# Fitting an antibody to a GIY-YIG homing endonuclease

This site on a GIY-YIG homing endonuclease from Prolixibacteraceae poses a problem of mixed chemistry. Aromatic and aliphatic side chains lie close to an acidic glutamate and a basic stretch of helix. An antibody has to cover the greasy parts without burying charges that have no partner.

The target sequence: MYYSYVVYNLEHHRFHYGVCADIAKTEEAHNEGLIEETKGISPWNMVFHEAHPSKQHAIRRVIFYRTVGGQRFLKRQLHY

The starting antibody Fv: VH: QVQLVQSGAEVKKPGASVKVSCKASGYTFTDYYIHWVRQAPGQGLEWMGYIDADDGDTSYHQNFKDRVTMTRDTSISTAYMELSRLRSDDTAVYYCARSRLAFLFVSKDIIWGQGTTVTVSS VL: DIVMSQSPSSLSASVGDRVTITCKSSQSLYDKRFKINALAWYQQKPGKSPKLLIYWASRLKSGVPDRFSGSGSGTDFTLTISSLQPEDFATYYCQQSYSDSTFGQGTKLEIK

The two are predicted to dock like this:
């Protein structure tokens, strides 16, 4: 089981999108500075994730999140 | 440098409409929400609704839903609030305010306009 | 609507006094997605726009004196001014922004 996920830093208004196998472990890794793209600021909150049968599906979903349509979808899901 | 500048004071008769403008400068207008908040003389603050400056999506408080319209023009970085069928108890100072998220004033990024006095009298 | 009950409605105090103002919401303001309380405190002087003091219940806005502090979680929130200064006499509002937005009715702080 693979997940496409969104972590958010509310204080700095920064989003990061990724693929993982373990939601809780990945959120912890972001907050411990173990992930280069989010290192240096905290806290990061796992605000959204979707399950996928394969890593390729999850990667494709992360690409969608970065599009205009994906951004509008996430706004609606998160009510932000 | 970041600021919201509102249109000038208005005097209206009951039954008329008023349209207040809020011009943004010093930041990327489409990255933020614009909220509208009013304050009757000697009274507290009353949230009216917001507009997403990017796509024009709106959310209105129940008390204003039937009479308020919020719009924006991204080409001039300006938001508008129009209140129709004015009554004397609509006399107030009307403020626009910027927020990063739909949650009004969730973060330190809040900026308030200077206010627009609208007087509704016979 | 989430109802915001602010207490007291008015308060007379002297320079140097410690002041507390409370705000209660009709439902929890804790947002589990963002792990914050959607509660802010404002100061407003006559003829001026509201000035943000505290956001997310307890975060001090940059440039606001540290004699101001906010506390509380869920439904009960407090603004504290540890030692009043002459410039602190104003009206104070709490605001929730959890679902839509609602302000408390305000607390007018006056010189005794």
């Amino acid at each position: 089981m693979y997940y496409s996920y969104v972590v958010y830093n509310l204080e700095h208004h920064r989003f990061h999108y990724g693929v993982c196998a373990d939601i809780a472990k990945t959120e912890e890794a972001h907050n411990e500075g173990l992930i280069e793209e989010t290192k240096g600021i905290s806290p990061w909150n796992m605000v959204f994730h979707e399950a996928h049968p394969s890593k390729q599906h999850a990667i494709r979903r992360v690409i969608f999140y970065r599009t205009v349509g994906g951004q509008r979808f996430l706004k609606r899901q998160l009510h932000y | 440098q970041v600021q919201l500048v509102q249109s000038g004071a208005e005097v209206k008769k009951p039954g008329a409409s008023v349209k207040v403008s809020c011009k943004a400068s010093g930041y990327t207008f489409t990255d933020y929400y614009i909220h509208w908040v009013r304050q009757a003389p000697g009274q507290g603050l009353e949230w009216m609704g917001y507009i997403d400056a990017d796509d024009g999506d709106t959310s209105y408080h129940q008390n204003f839903k039937d009479r308020v319209t919020m719009t924006r023009d991204t080409s001039i970085s300006t938001a508008y609030m129009e209140l129709s069928r004015l009554r004397s108890d609509d006399t107030a100072v009307y403020y626009c305010a910027r927020s990063r998220l739909a949650f009004l004033f969730v973060s330190k990024d809040i900026i308030w306009g200077q206010g627009t006095t609208v007087t509704v009298s016979s | 609507d989430i109802v915001m009950s602010q207490s007291p409605s008015s308060l007379s105090a002297s320079v140097g006094d410690r002041v507390t103002i409370t705000c209660k919401s009709s439902q929890s303001l804790y947002d589990k997605r963002f792990k914050i309380n959607a509660l802010a405190w404002y100061q407003q002087k006559p003829g001026k726009s509201p000035k943000l003091l505290i956001y997310w219940a307890s975060r001090l806005k940059s440039g606001v004196p540290d004699r101001f502090s906010g506390s509380g979680s869920g439904t009960d929130f407090t603004l504290t001014i540890s030692s009043l200064q002459p410039e602190d006499f104003a009206t104070y509002y709490c605001q929730q922004s959890y679902s839509d937005s609602t302000f408390g009715q305000g607390t007018k702080l006056e010189i005794k």

Every structure and binding outcome here is a computed prediction about the interface, with no experiment behind it. Antibody residues carry H: for the heavy chain or L: for the light chain, numbered sequentially along each. Bare names, such as histidine H13 and leucine L10, belong to the target. Each mutant is built on and compared with the baseline, the best design so far, and only improvements are carried forward.

## The light chain and the target's tail

If we introduce L:W56→L in CDR-L2, predicted binding holds steady. The tryptophan rests against L10 and E11, which the smaller leucine only grazes. Nearby L:Y55 and L:R59 gain packing against E11, perhaps making up for the missing ring.

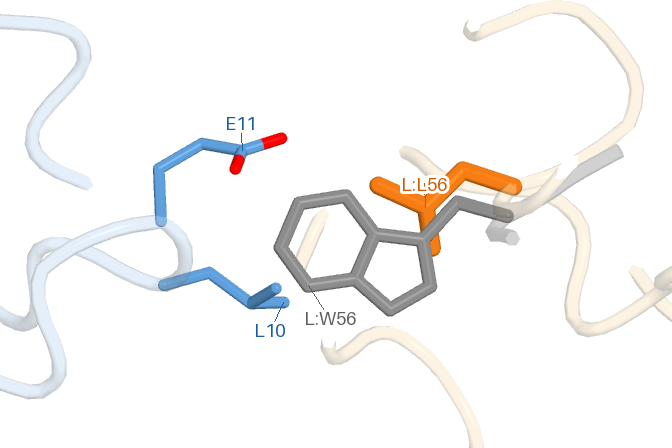
L:W56→L beside L10 and E11, with the old side chain in gray, the new one in orange and target residues in blue. These views use one predicted model apiece and draw its polar contacts as dashes; a bond that most other predictions lack is treated as absent in the text.

Pairing H:D54→E in CDR-H2 with L:R33→Y in CDR-L1 seems to hurt predicted binding badly. In the baseline, H:D54 has no lasting target contact, while L:R33 hydrogen-bonds to the backbone of L78. The mutant cannot be placed reliably on the target, and this pair alone cannot tell us which substitution is responsible.

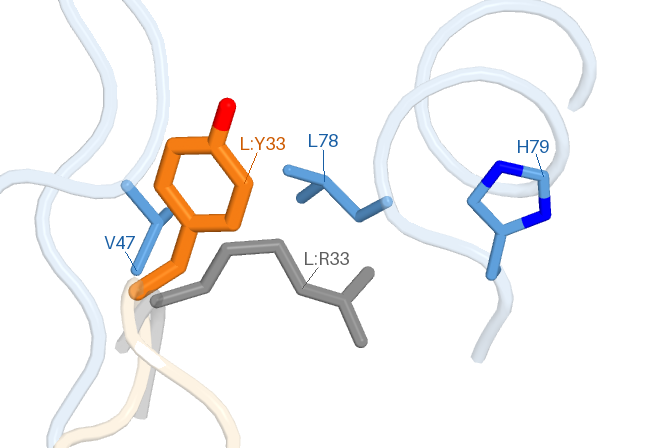
L:R33→Y with target residues V47, L78 and H79.

The modelled interaction between the target and the mutant combining H:A102→W and L:R33→I suffers greatly. H:A102, in CDR-H3, originally brushes H79 and Y80 at the target's tail. No trustworthy complex emerges after the change, so crowding by tryptophan and loss of the arginine's hydrogen bond both remain possible causes.

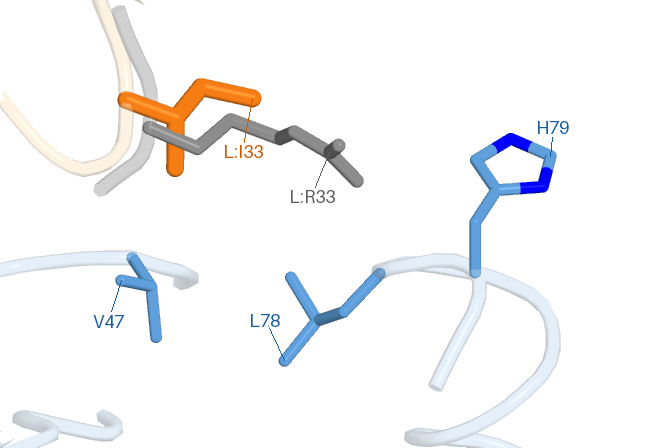
L:R33→I with target residues V47, L78 and H79.

The single mutant L:R33→Y shows far poorer predicted binding. Again the antibody finds no convincing position, so this substitution is damaging even without H:D54→E. Tyrosine can donate a hydrogen bond, but its rigid ring may not reach the L78 backbone as the flexible arginine does.

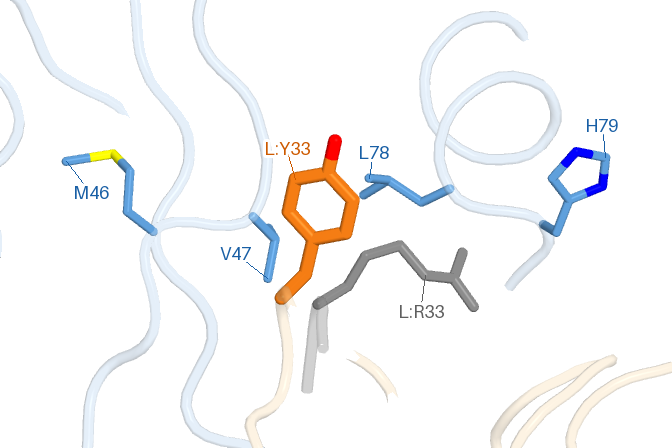
L:R33→Y with target residues M46, V47, L78 and H79.

If we introduce H:Y33→M in CDR-H1 and L:Y55→R in the framework, we can expect about the same binding. Methionine gives up the tyrosine's packing and backbone hydrogen bond at Y80, and only skims K75 and Y80. On the light chain, a hydrogen bond to E11 becomes a salt bridge, though L:W56 stops packing there. The gain and losses may cancel.

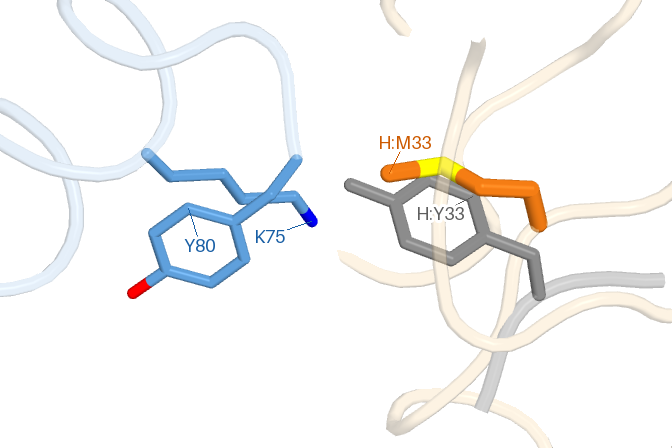
H:Y33→M with target residues K75 and Y80.

L:R33→W seems to hurt predicted binding severely, leaving no dependable binding geometry. Tyrosine, isoleucine and tryptophan differ in shape, but all lack arginine's charge and slender polar reach. The starting arrangement probably relies on those features near the L78 backbone.

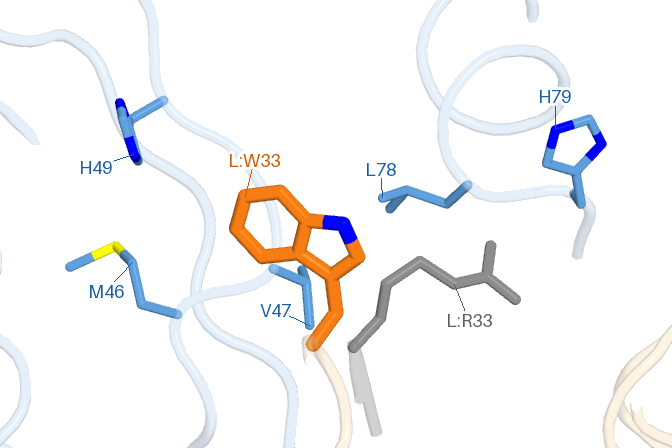
L:R33→W with target residues M46, V47, H49, L78 and H79.

## The loops around the hydrophobic patch

The predicted interaction between the target and the mutant carrying H:F103→G and L:D100→G is essentially unaffected. The CDR-H3 phenylalanine only grazes H79, and its replacement only grazes Y80. The CDR-L3 position has no steady contact either way. Neither side chain appears to contribute much in this arrangement.

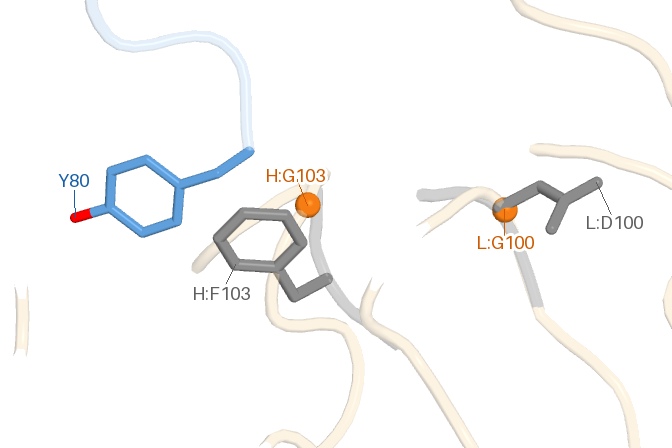
H:F103→G and L:D100→G with target Y80, the old antibody overlaid on the new pose.

The L:F34→R mutant shows poorer predicted binding. This CDR-L1 phenylalanine nestles against Y8, L10 and V47, while its backbone hydrogen-bonds to N45. With arginine, the placement becomes uncertain. A charged group is probably a poor substitute for a ring on such a nonpolar surface.

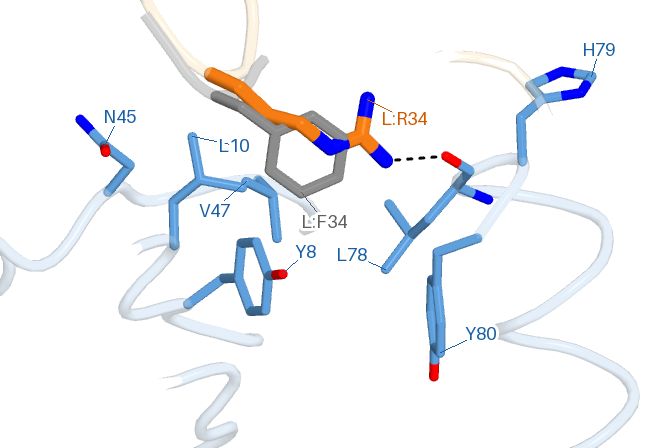
L:F34→R with target residues including Y8, L10, N45 and V47.

If we introduce H:A102→P and H:L104→I in CDR-H3, computed binding stays level. Proline brushes H79 and Y80 as alanine does, and neither residue at H:104 engages the target. Elsewhere, H:D55 switches its salt bridge from R72 to K75 and H:L101 gains packing against Y8, with no clear net benefit.

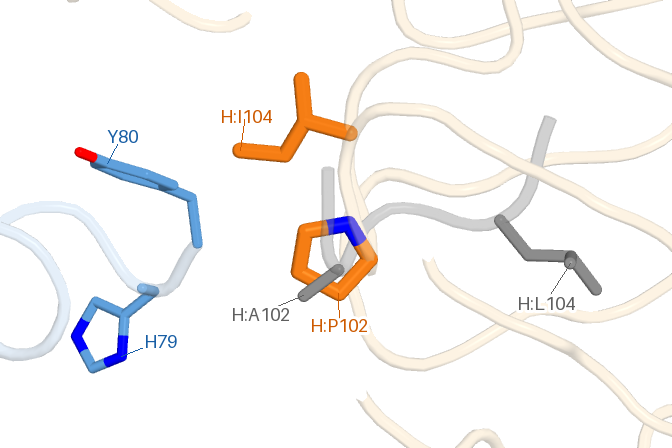
H:A102→P and H:L104→I with target residues H79 and Y80.

## The heavy chain, the basic helix and H13

Combining H:D57→Y in CDR-H2 with H:L101→P in CDR-H3 seems to help predicted binding, and both enter the baseline. The tyrosine lies against R76, where aspartate has no steady contact, and the proline meets K75 in place of leucine's contact with Y80. Rings can pack well along such long basic side chains.

The antibody also shifts. H:D54 forms a salt bridge with K75, H:D55 forms one with R76, and H:R100 hydrogen-bonds to H13, while some contacts with E11 disappear. A better fit to the basic helix may explain the gain, though neither substitution can claim it alone.

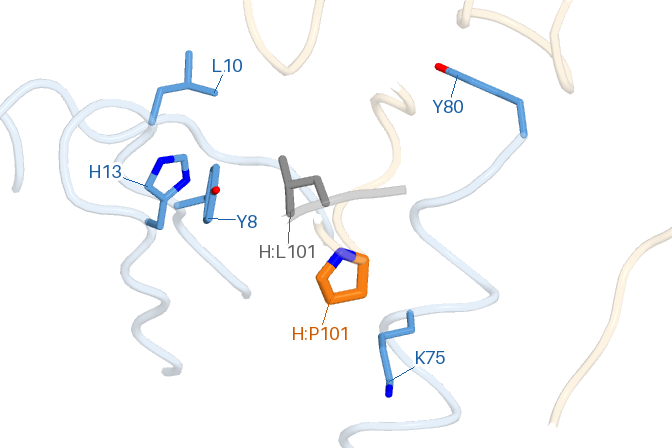
H:L101→P with target residues Y8, L10, H13, K75 and Y80.

With H:R100→H in CDR-H3 and L:A38→V in CDR-L1, the modelled interaction is little affected. Histidine loses the arginine's hydrogen bond and packing at H13 and makes only glancing contact with Y8. Neither residue at L:38 engages the target. The contacts do not explain why the loss costs so little.

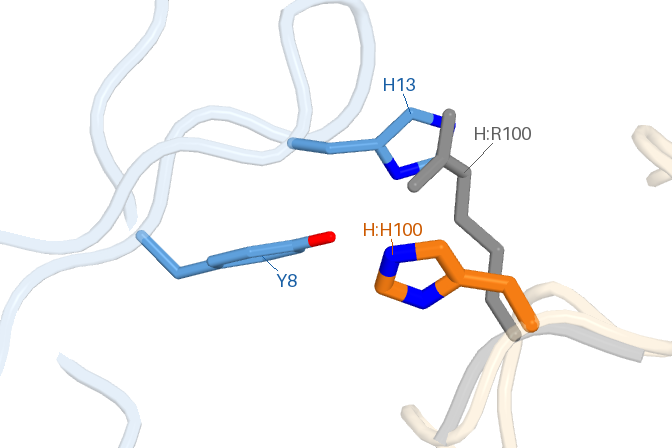
H:R100→H with target residues Y8 and H13.

The H:F103→Y mutant shows roughly unchanged predicted binding. In the shifted baseline, phenylalanine leans on L78. Tyrosine instead packs against Y8 and L10, hydrogen-bonding to Y8 and the L10 backbone. Those bonds may only repay the cost of taking a hydroxyl out of water.

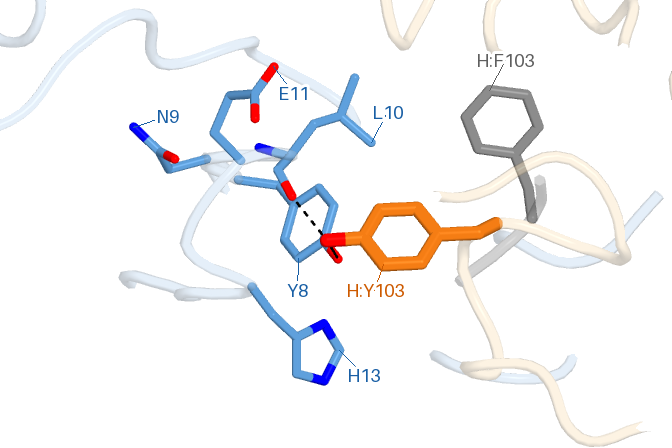
H:F103→Y with target residues Y8, N9, L10, E11 and H13, the old antibody overlaid on the new pose.

If we introduce H:D55→S in CDR-H2, the prediction is looser binding. Aspartate forms salt bridges with R72 and R76, whereas neutral serine holds neither, and H:Y57 loses its packing against R76 too. New packing at Y80 and E11 does not compensate, which suggests that negative charge matters beside this helix.

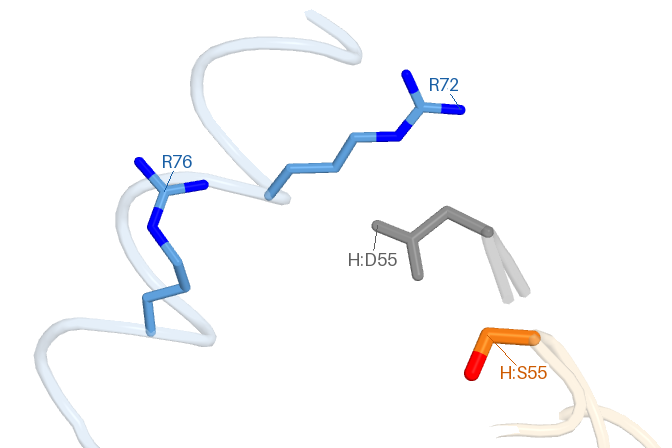
H:D55→S with target residues R72 and R76.

Putting H:R100→H together with H:A102→P seems to help computed binding, and the pair joins the baseline. Histidine packs against H13 without the arginine's hydrogen bond. Where alanine merely grazes Y8, proline settles against Y8, F15 and L78. H:K108 also regains its salt bridge with E11.

Proline plausibly fills a hydrophobic hollow while stiffening the loop. Yet each substitution has already appeared in a neutral pair, the proline before the antibody shifted, so the benefit may depend on the combination or on the new position.

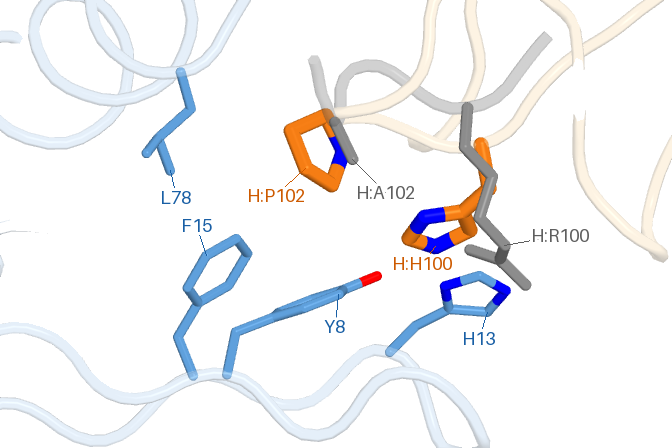
H:A102→P and H:R100→H with target residues Y8, H13, F15 and L78.

## The light-chain rim

With L:D31→N in CDR-L1 and L:Y98→L in CDR-L3, the predicted interaction suffers. The aspartate packs against Y80 and the tyrosine touches it lightly, but neither replacement keeps a steady contact. H:F103 and L:F34 also let go of Y80, and the H:K108 salt bridge with E11 breaks. The pair seems to unsettle the packing around the tail, though the separate effects are unknown.

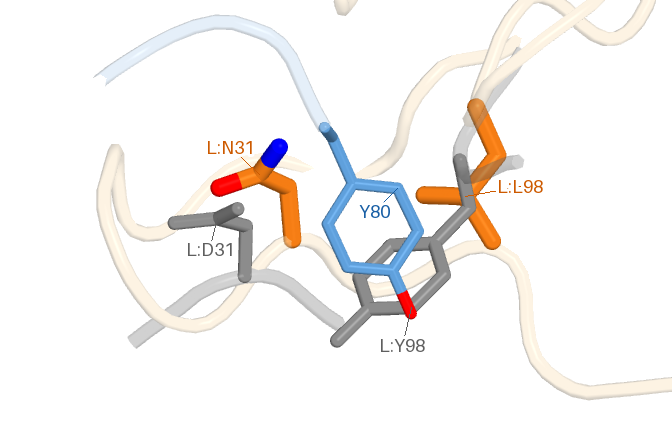
L:D31→N and L:Y98→L with target residue Y80.

The L:S101→H mutant shows better predicted binding and becomes the baseline. Neither residue at this CDR-L3 position has a steady target contact, so any effect is presumably indirect. H:P101 gains a backbone hydrogen bond to Y8, H:P102 reaches K75 and H:F103 meets L78. Other contacts lapse, including the H:D55 salt bridge with R72, and the cause of the gain remains unclear.

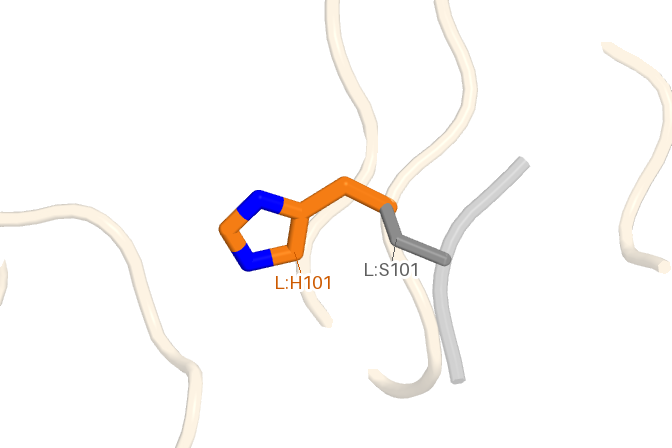
L:S101→H, with no target residue close enough to be drawn.

## The interface as a whole

The best design carries H:D57→Y, H:R100→H, H:L101→P, H:A102→P and L:S101→H. Its predicted binding is far better than that of the starting antibody, with moderate confidence in the modelled interface.

Its sequence: VH: QVQLVQSGAEVKKPGASVKVSCKASGYTFTDYYIHWVRQAPGQGLEWMGYIDADDGYTSYHQNFKDRVTMTRDTSISTAYMELSRLRSDDTAVYYCARSHPPFLFVSKDIIWGQGTTVTVSS VL: DIVMSQSPSSLSASVGDRVTITCKSSQSLYDKRFKINALAWYQQKPGKSPKLLIYWASRLKSGVPDRFSGSGSGTDFTLTISSLQPEDFATYYCQQSYSDHTFGQGTKLEIK

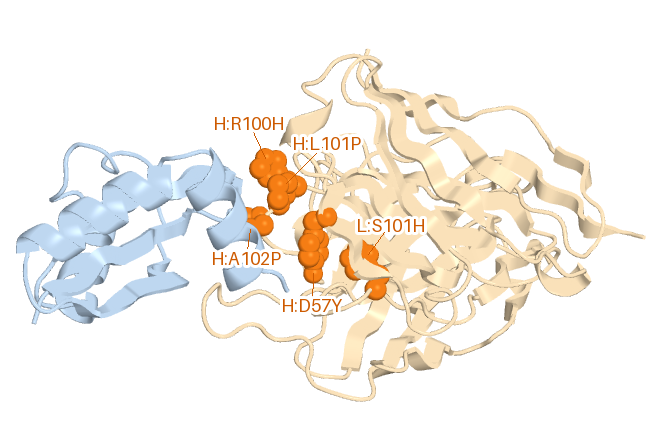
The final complex, with the target in pale blue, the antibody in pale orange and side chains that differ from the start as orange spheres.

Along the basic helix, the predictions favor acidic side chains at H:52, H:54 and H:55 facing R72, K75 and R76, with a tyrosine at H:57 against R76. Over Y8, L10, F15, V47 and L78, they favor nonpolar rings, supplied by L:F34, H:P102 and H:F103, with H:P101 alongside. At the polar edge, L:R59 pairs with E11, while H:H100 and H:D109 meet H13.

They also favor keeping arginine at L:33, although it is tested only in the starting arrangement, and leaving the L:D31 and L:Y98 pair intact. The changes they argue against are aromatic or greasy residues at L:33, a positive charge at L:34 and loss of the acid at H:55.